Mutating a nanobody against the chaperone NapD

Target, NapD from Thalassotalea: MNNVEYHVASFVAHVMPEDIDELSELINLQQGGQVHAVSEDGKIVFTIEASSHKAVDHLIAPIQIHKKVMSLSPVYHQYLNEQQAS

Starting nanobody, numbered sequentially along its chain: QVQLVESGGGVVQPGRSLRLSCAASGSTSSIHTMGWYRQAPGKQRELVASIRISNGSTNYADSVKGRFTISRDNSKNTMYLQMNSLKPEDTAVYYCYANVRGPLFPGFYIVTYYWGQGTQVTVSS

Nothing was measured in a lab: both the structures and the effect of each mutation were computer predictions.

Round 1. Phe108Trp/Tyr113His, both in CDR3, gave a predicted gain and became the incumbent. Phe108 had rested against the target's Ser39, whereas the larger tryptophan also covered Ala37, Val38, Lys43 and Val45. His113 gave up the tyrosine's hydrogen bond to target Asn28, instead touching Gln34 and bonding to the Val35 backbone. Broader coverage of this largely nonpolar strand surface probably helped, though neither mutation was tested alone.

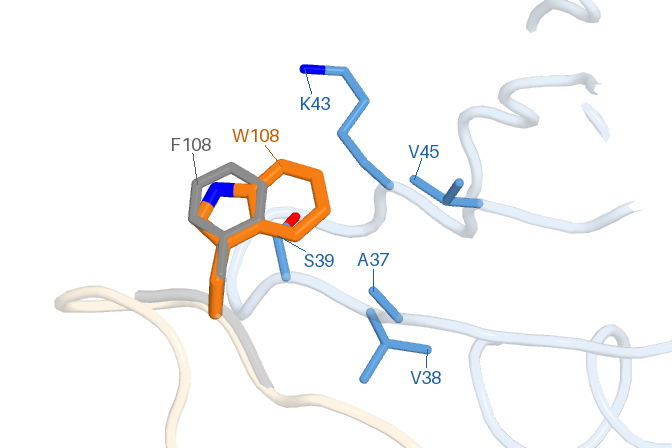
Phe108Trp beside Ala37, Val38, Ser39, Lys43 and Val45, with the old side chain gray, the new one orange and target residues blue. Throughout, dashed lines are the polar contacts of just the one model drawn; the text counts only contacts that most of the models share.

Round 2. Gly107Asn/Trp108His, in CDR3, was predicted to bind much more weakly and was discarded. Asn107 kept the backbone hydrogen bond to target Glu40 and added packing there, but the smaller, more polar His108 reached only Ser39. Uncovering the tryptophan's patch was a plausible cause.

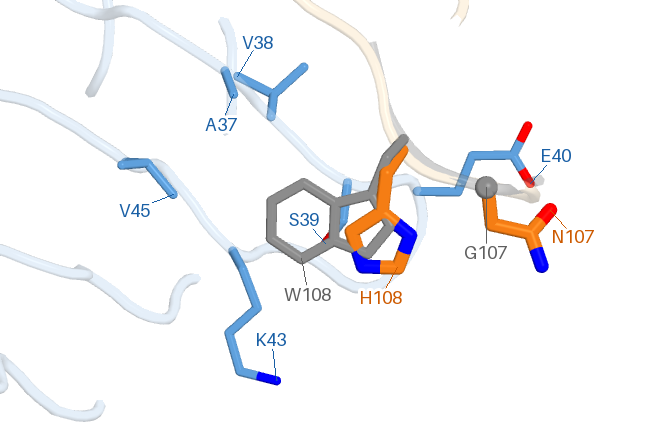
Gly107Asn/Trp108His near target Ala37, Val38, Ser39, Glu40, Lys43 and Val45.

Round 3. Ser30Asn/Thr33Ile, in CDR1, was more likely to bind, by the model, and both mutations were carried forward. Neither residue at position 30 held a steady contact. Thr33 had only grazed Asp21 and Glu25 on the target's helix, whereas isoleucine packed against Asp21, as the nanobody's His32 now did too. This suggested a snugger fit around position 33.

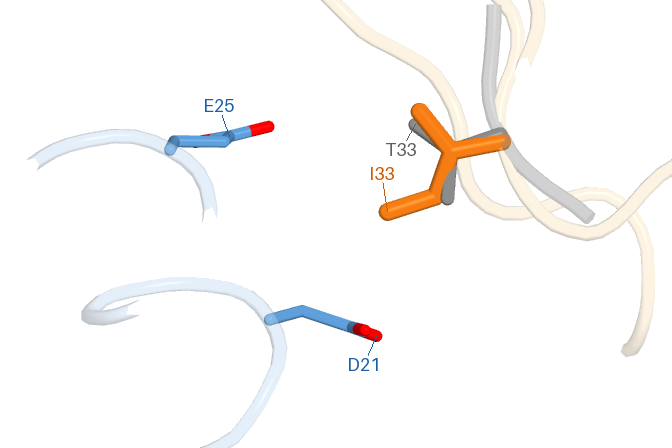
Thr33Ile beside target Asp21 and Glu25.

Round 4. Arg101Lys/Tyr109Arg, in CDR3, brought a large predicted loss and was dropped. Lysine preserved the salt bridge to target Asp21 but lost the packing on Val38. Arg109 kept the backbone bond to Val38, without the tyrosine's packing on Val38 and Glu40 or its hydrogen bond to Glu40. Both mutations thus uncovered the same nonpolar valine, a likely cost, while contacts along the helix also shifted.

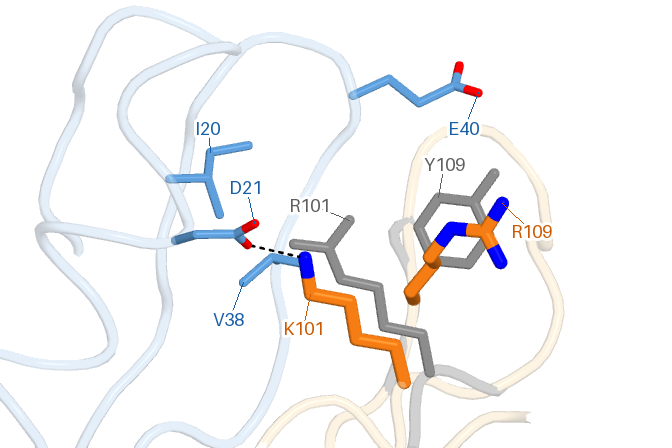
Arg101Lys/Tyr109Arg near target Ile20, Asp21, Val38 and Glu40.

Round 5. Arg52Met/Asn59Tyr, in CDR2, was predicted to bind more weakly than the incumbent. Methionine replaced a salt bridge to target Asp21 with simple packing, and Tyr59 only brushed Glu25, to which asparagine had hydrogen-bonded. The nanobody's His32 and Ile33 also stopped packing on Asp21. The acidic helix face seemed to miss its charged and polar partners.

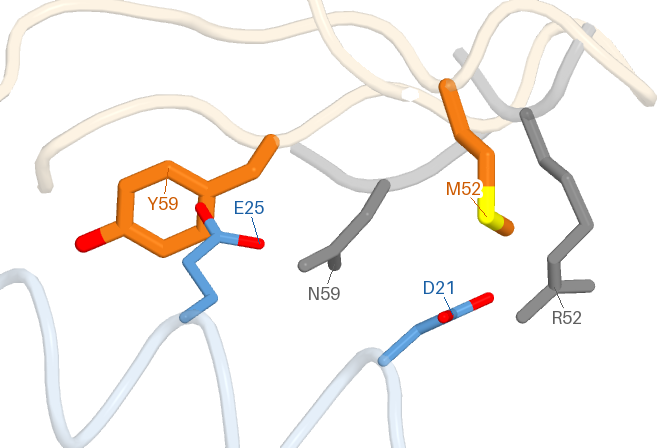
Arg52Met/Asn59Tyr beside target Asp21 and Glu25.

Round 6. Ile33Arg/Tyr109His left predicted binding about the same, so the incumbent stayed. Arg33 still packed on target Asp21 and added salt bridges to Asp21 and Glu25. His109 retained the hydrogen bonds to the Val38 backbone and Glu40 but lost the tyrosine's packing. A benefit at one position may have offset a cost at the other.

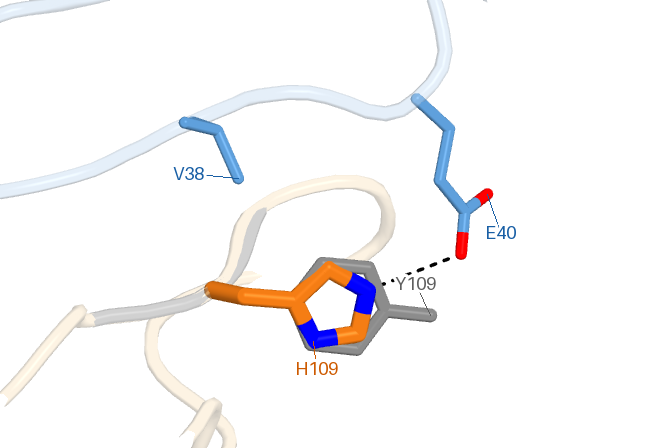
Tyr109His beside target Val38 and Glu40.

Round 7. Ile110Glu/His113Tyr, in CDR3, made no clear predicted difference and was not kept. Either side chain at 110 merely skimmed target His36 and Ala37. The restored Tyr113 left Gln34 and Val35 for the helix, bonding to Glu25 and packing on Glu25 and Asn28. That tolerance hinted that tryptophan had supplied the gain in round 1.

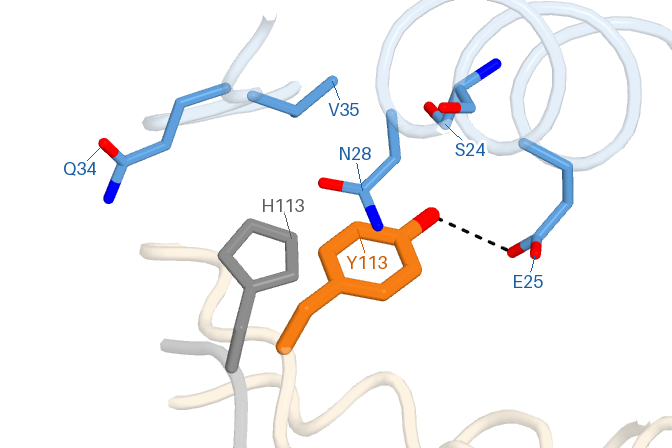
His113Tyr among target Ser24, Glu25, Asn28, Gln34 and Val35.

Round 8. Arg52Ser was less likely to bind, by the model, and was set aside. The short, neutral serine hardly reached target Asp21 or Glu25, and the salt bridge to Asp21 disappeared. With no other mutation involved, this was direct support for a long, positive side chain at this CDR2 position.

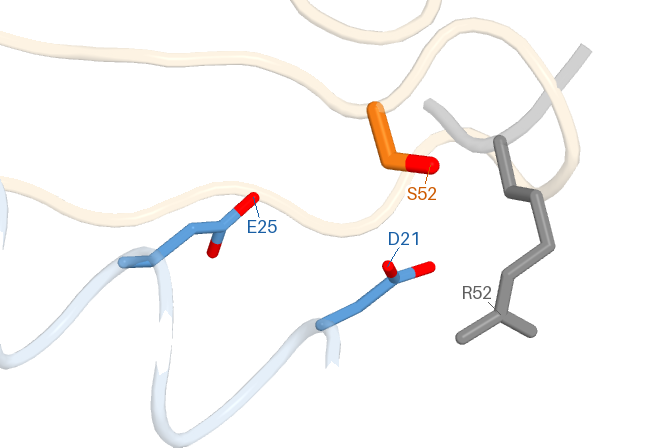
Arg52Ser near target Asp21 and Glu25.

Round 9. Arg101Trp was predicted to bind more tightly and became the incumbent. Tryptophan surrendered the salt bridge to target Asp21 but kept the packing on Val38 and extended it to Ile20. The nanobody's Tyr97 also gained a hydrogen bond to Asn28. Spanning nonpolar residues from helix and strand was apparently worth more than the charge, perhaps because Arg52 already paired with Asp21.

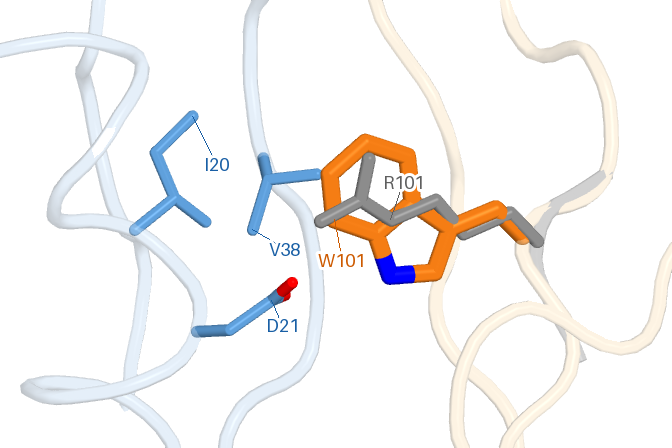
Arg101Trp among target Ile20, Asp21 and Val38.

Round 10. Tyr109Pro caused a large predicted loss and was rejected. The model could not place this variant with confidence, so its contacts were unknown. Proline lacks a backbone NH and restricts the chain's shape, so it probably disrupted the pairing with target Val38, besides removing the ring that had lain against Val38 and Glu40.

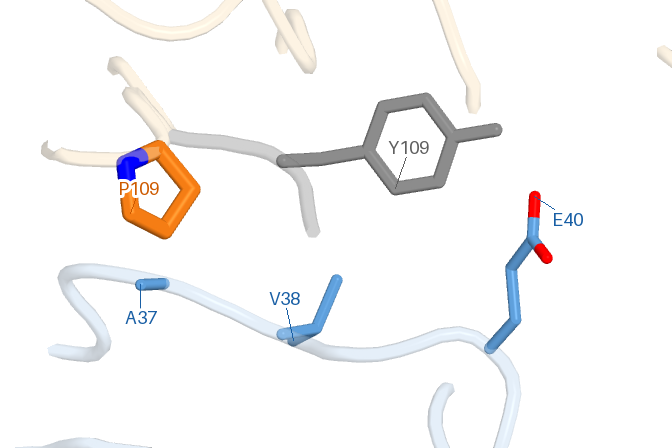
Tyr109Pro, laid onto the incumbent's pose, near target Ala37, Val38 and Glu40.

Round 11. Trp108Gly/His113Arg was far less likely to bind than the incumbent, by the model. No reliable pose emerged. Glycine removed the side chain covering target Ala37, Val45 and their neighbors, and arginine replaced the histidine beside Gln34 and Val35. The result echoed round 2, although the arginine may have shared the blame.

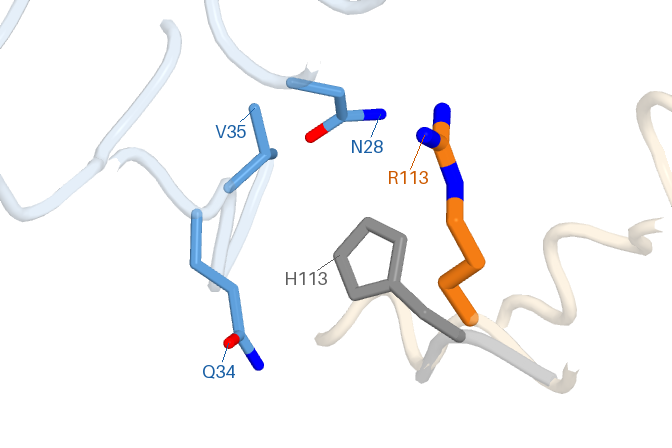
His113Arg, laid onto the incumbent's pose, near target Asn28, Gln34 and Val35.

Round 12. Tyr97Asp/Tyr109Trp, in CDR3, was predicted to bind about as well as the incumbent, which remained. Asp97 lost the hydrogen bond to target Asn28 and found no lasting partner. Trp109 kept the backbone bond and packing at Val38 but let go of Glu40. The nanobody's Arg52 also lost its salt bridge, while Ile33 gained packing on target Ser24 and Glu25, possibly compensating.

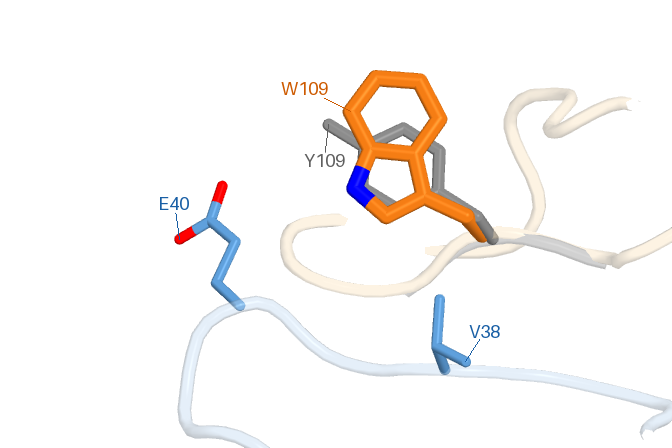
Tyr109Trp beside target Val38 and Glu40.

Round 13. Trp101Phe/Gly107Leu produced a predicted loss and was not adopted. The smaller phenylalanine still touched target Val38 but no longer reached Ile20. Leu107 maintained the backbone bond to Glu40 and added packing there. Losing Ile20 was one plausible explanation, but replacing a flexible glycine might also have strained the loop.

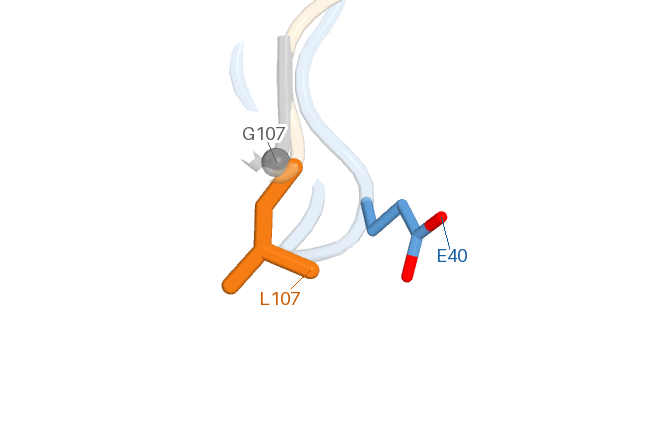
Gly107Leu beside target Glu40.

Round 14. Ile33Val was neutral in the prediction, and isoleucine stayed. Valine, one carbon shorter, still packed on target Asp21, although the nanobody's His32 stopped doing so. Either branched, nonpolar side chain seemed adequate here.

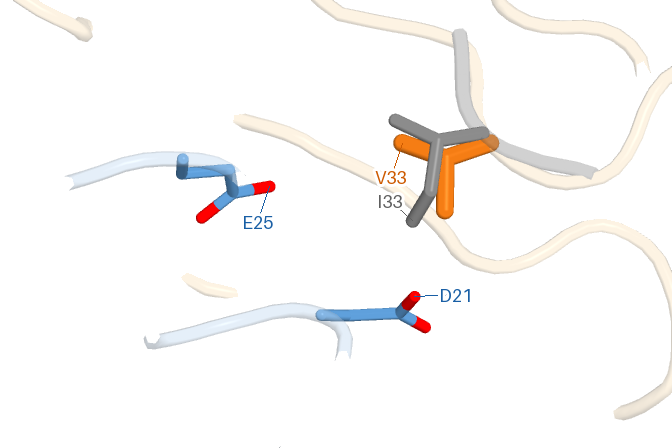
Ile33Val near target Asp21 and Glu25.

Round 15. His32Tyr/Tyr109Ala was predicted to bind far more weakly and was abandoned. There was no trustworthy pose to inspect. The mutations replaced the histidine that had bonded to target Asp21 and removed the ring over Val38 and Glu40. Since alanine can still form backbone hydrogen bonds, the ring itself may have mattered, but His32Tyr could also have been responsible.

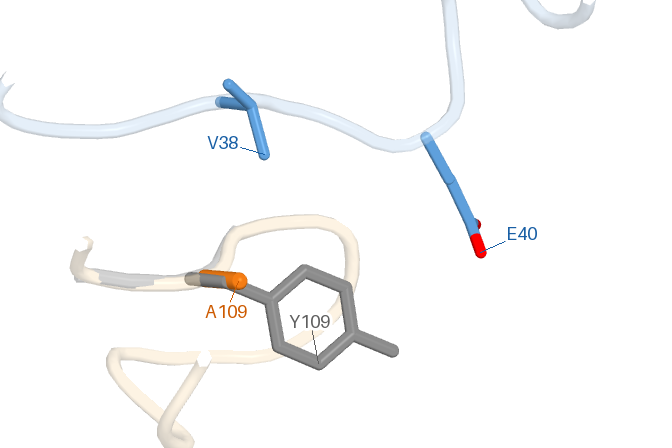
Tyr109Ala near target Val38 and Glu40.

Round 16. Ser50Tyr, in CDR2, brought neither a predicted gain nor a loss, and serine was retained. Tyrosine exchanged the serine's hydrogen bond to target Glu25 for packing on Asp21 and Glu25 and a bond to the Glu22 backbone. The nanobody's Ile33 and Tyr37 also picked up contacts with Glu25. Why the added contacts brought no benefit was unclear.

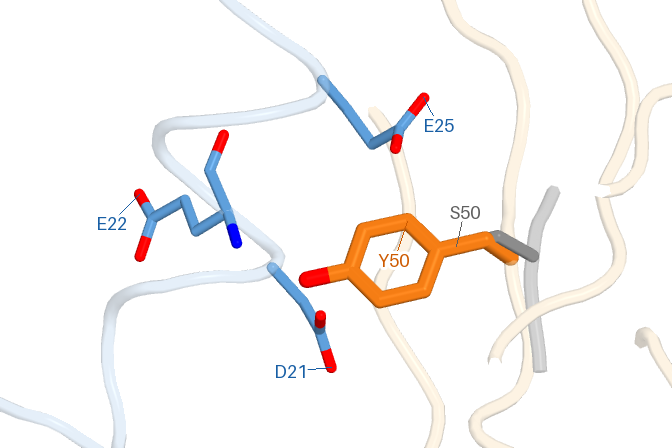
Ser50Tyr beside target Asp21, Glu22 and Glu25.

Round 17. Ile33Phe/Tyr97Phe was less likely to bind, by the model, and the incumbent stood. Phe33 packed on target Asp21 and Glu25, while Phe97, lacking a hydroxyl, lost the bond to Asn28 and settled against Glu25. The nanobody's His113 also left Gln34 and Val35 for Asn28. Because round 12 had tolerated losing the Asn28 bond, crowding the acidic Glu25 with two nonpolar rings seemed a likelier cause.

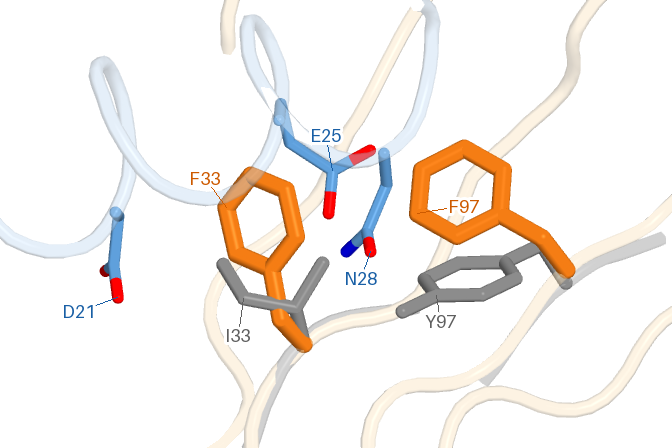
Ile33Phe/Tyr97Phe near target Asp21, Glu25 and Asn28.

The best design was the incumbent from round 9, carrying Ser30Asn/Thr33Ile/Arg101Trp/Phe108Trp/Tyr113His. It had a confidently modelled interface and was predicted to bind far more tightly than the starting nanobody.

Final sequence: QVQLVESGGGVVQPGRSLRLSCAASGSTSNIHIMGWYRQAPGKQRELVASIRISNGSTNYADSVKGRFTISRDNSKNTMYLQMNSLKPEDTAVYYCYANVWGPLFPGWYIVTHYWGQGTQVTVSS

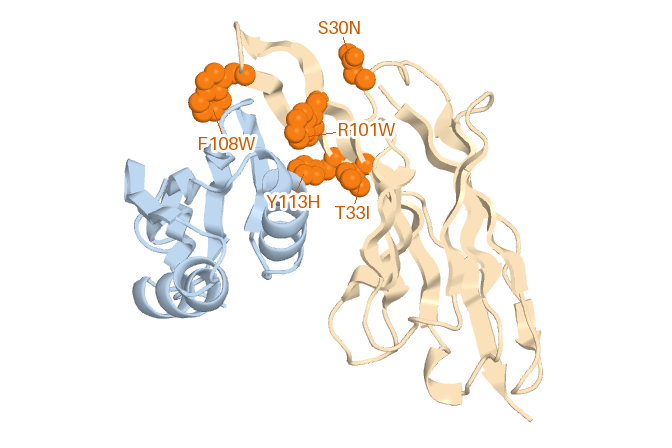
The whole final complex, with the target pale blue, the nanobody pale orange and side chains that differ from the start as orange spheres.

Against NapD's strand surface, the predictions favored large aromatic side chains in CDR3: Trp101 spanning target Ile20 and Val38, Trp108 covering Ala37, Val38, Ser39, Lys43 and Val45, and Tyr109 lying over Val38 and Glu40. Histidine and tryptophan were tolerated at 109, each alongside another mutation. These rings were supported by backbone hydrogen bonds from nanobody Gly107, Tyr109 and Val111 to target Glu40, Val38 and His36, respectively.

Against the acidic helix, the predictions favored the nanobody's positive Arg52, hydrogen-bonding His32 and branched Ile33 or Val33 around target Asp21. Its polar Ser50 and Asn59 met Glu25, while framework Leu47 and Tyr37 packed on Glu25 and Leu29. Nanobody positions 50, 110 and 113 allowed some variation.

The clearest things to avoid, by the model, were proline at 109 and serine in place of Arg52. Paired mutations also argued against smaller residues at 101 or 108, nonaromatic residues at 109, methionine at 52, phenylalanines at both 33 and 97, and possibly any replacement of Gly107.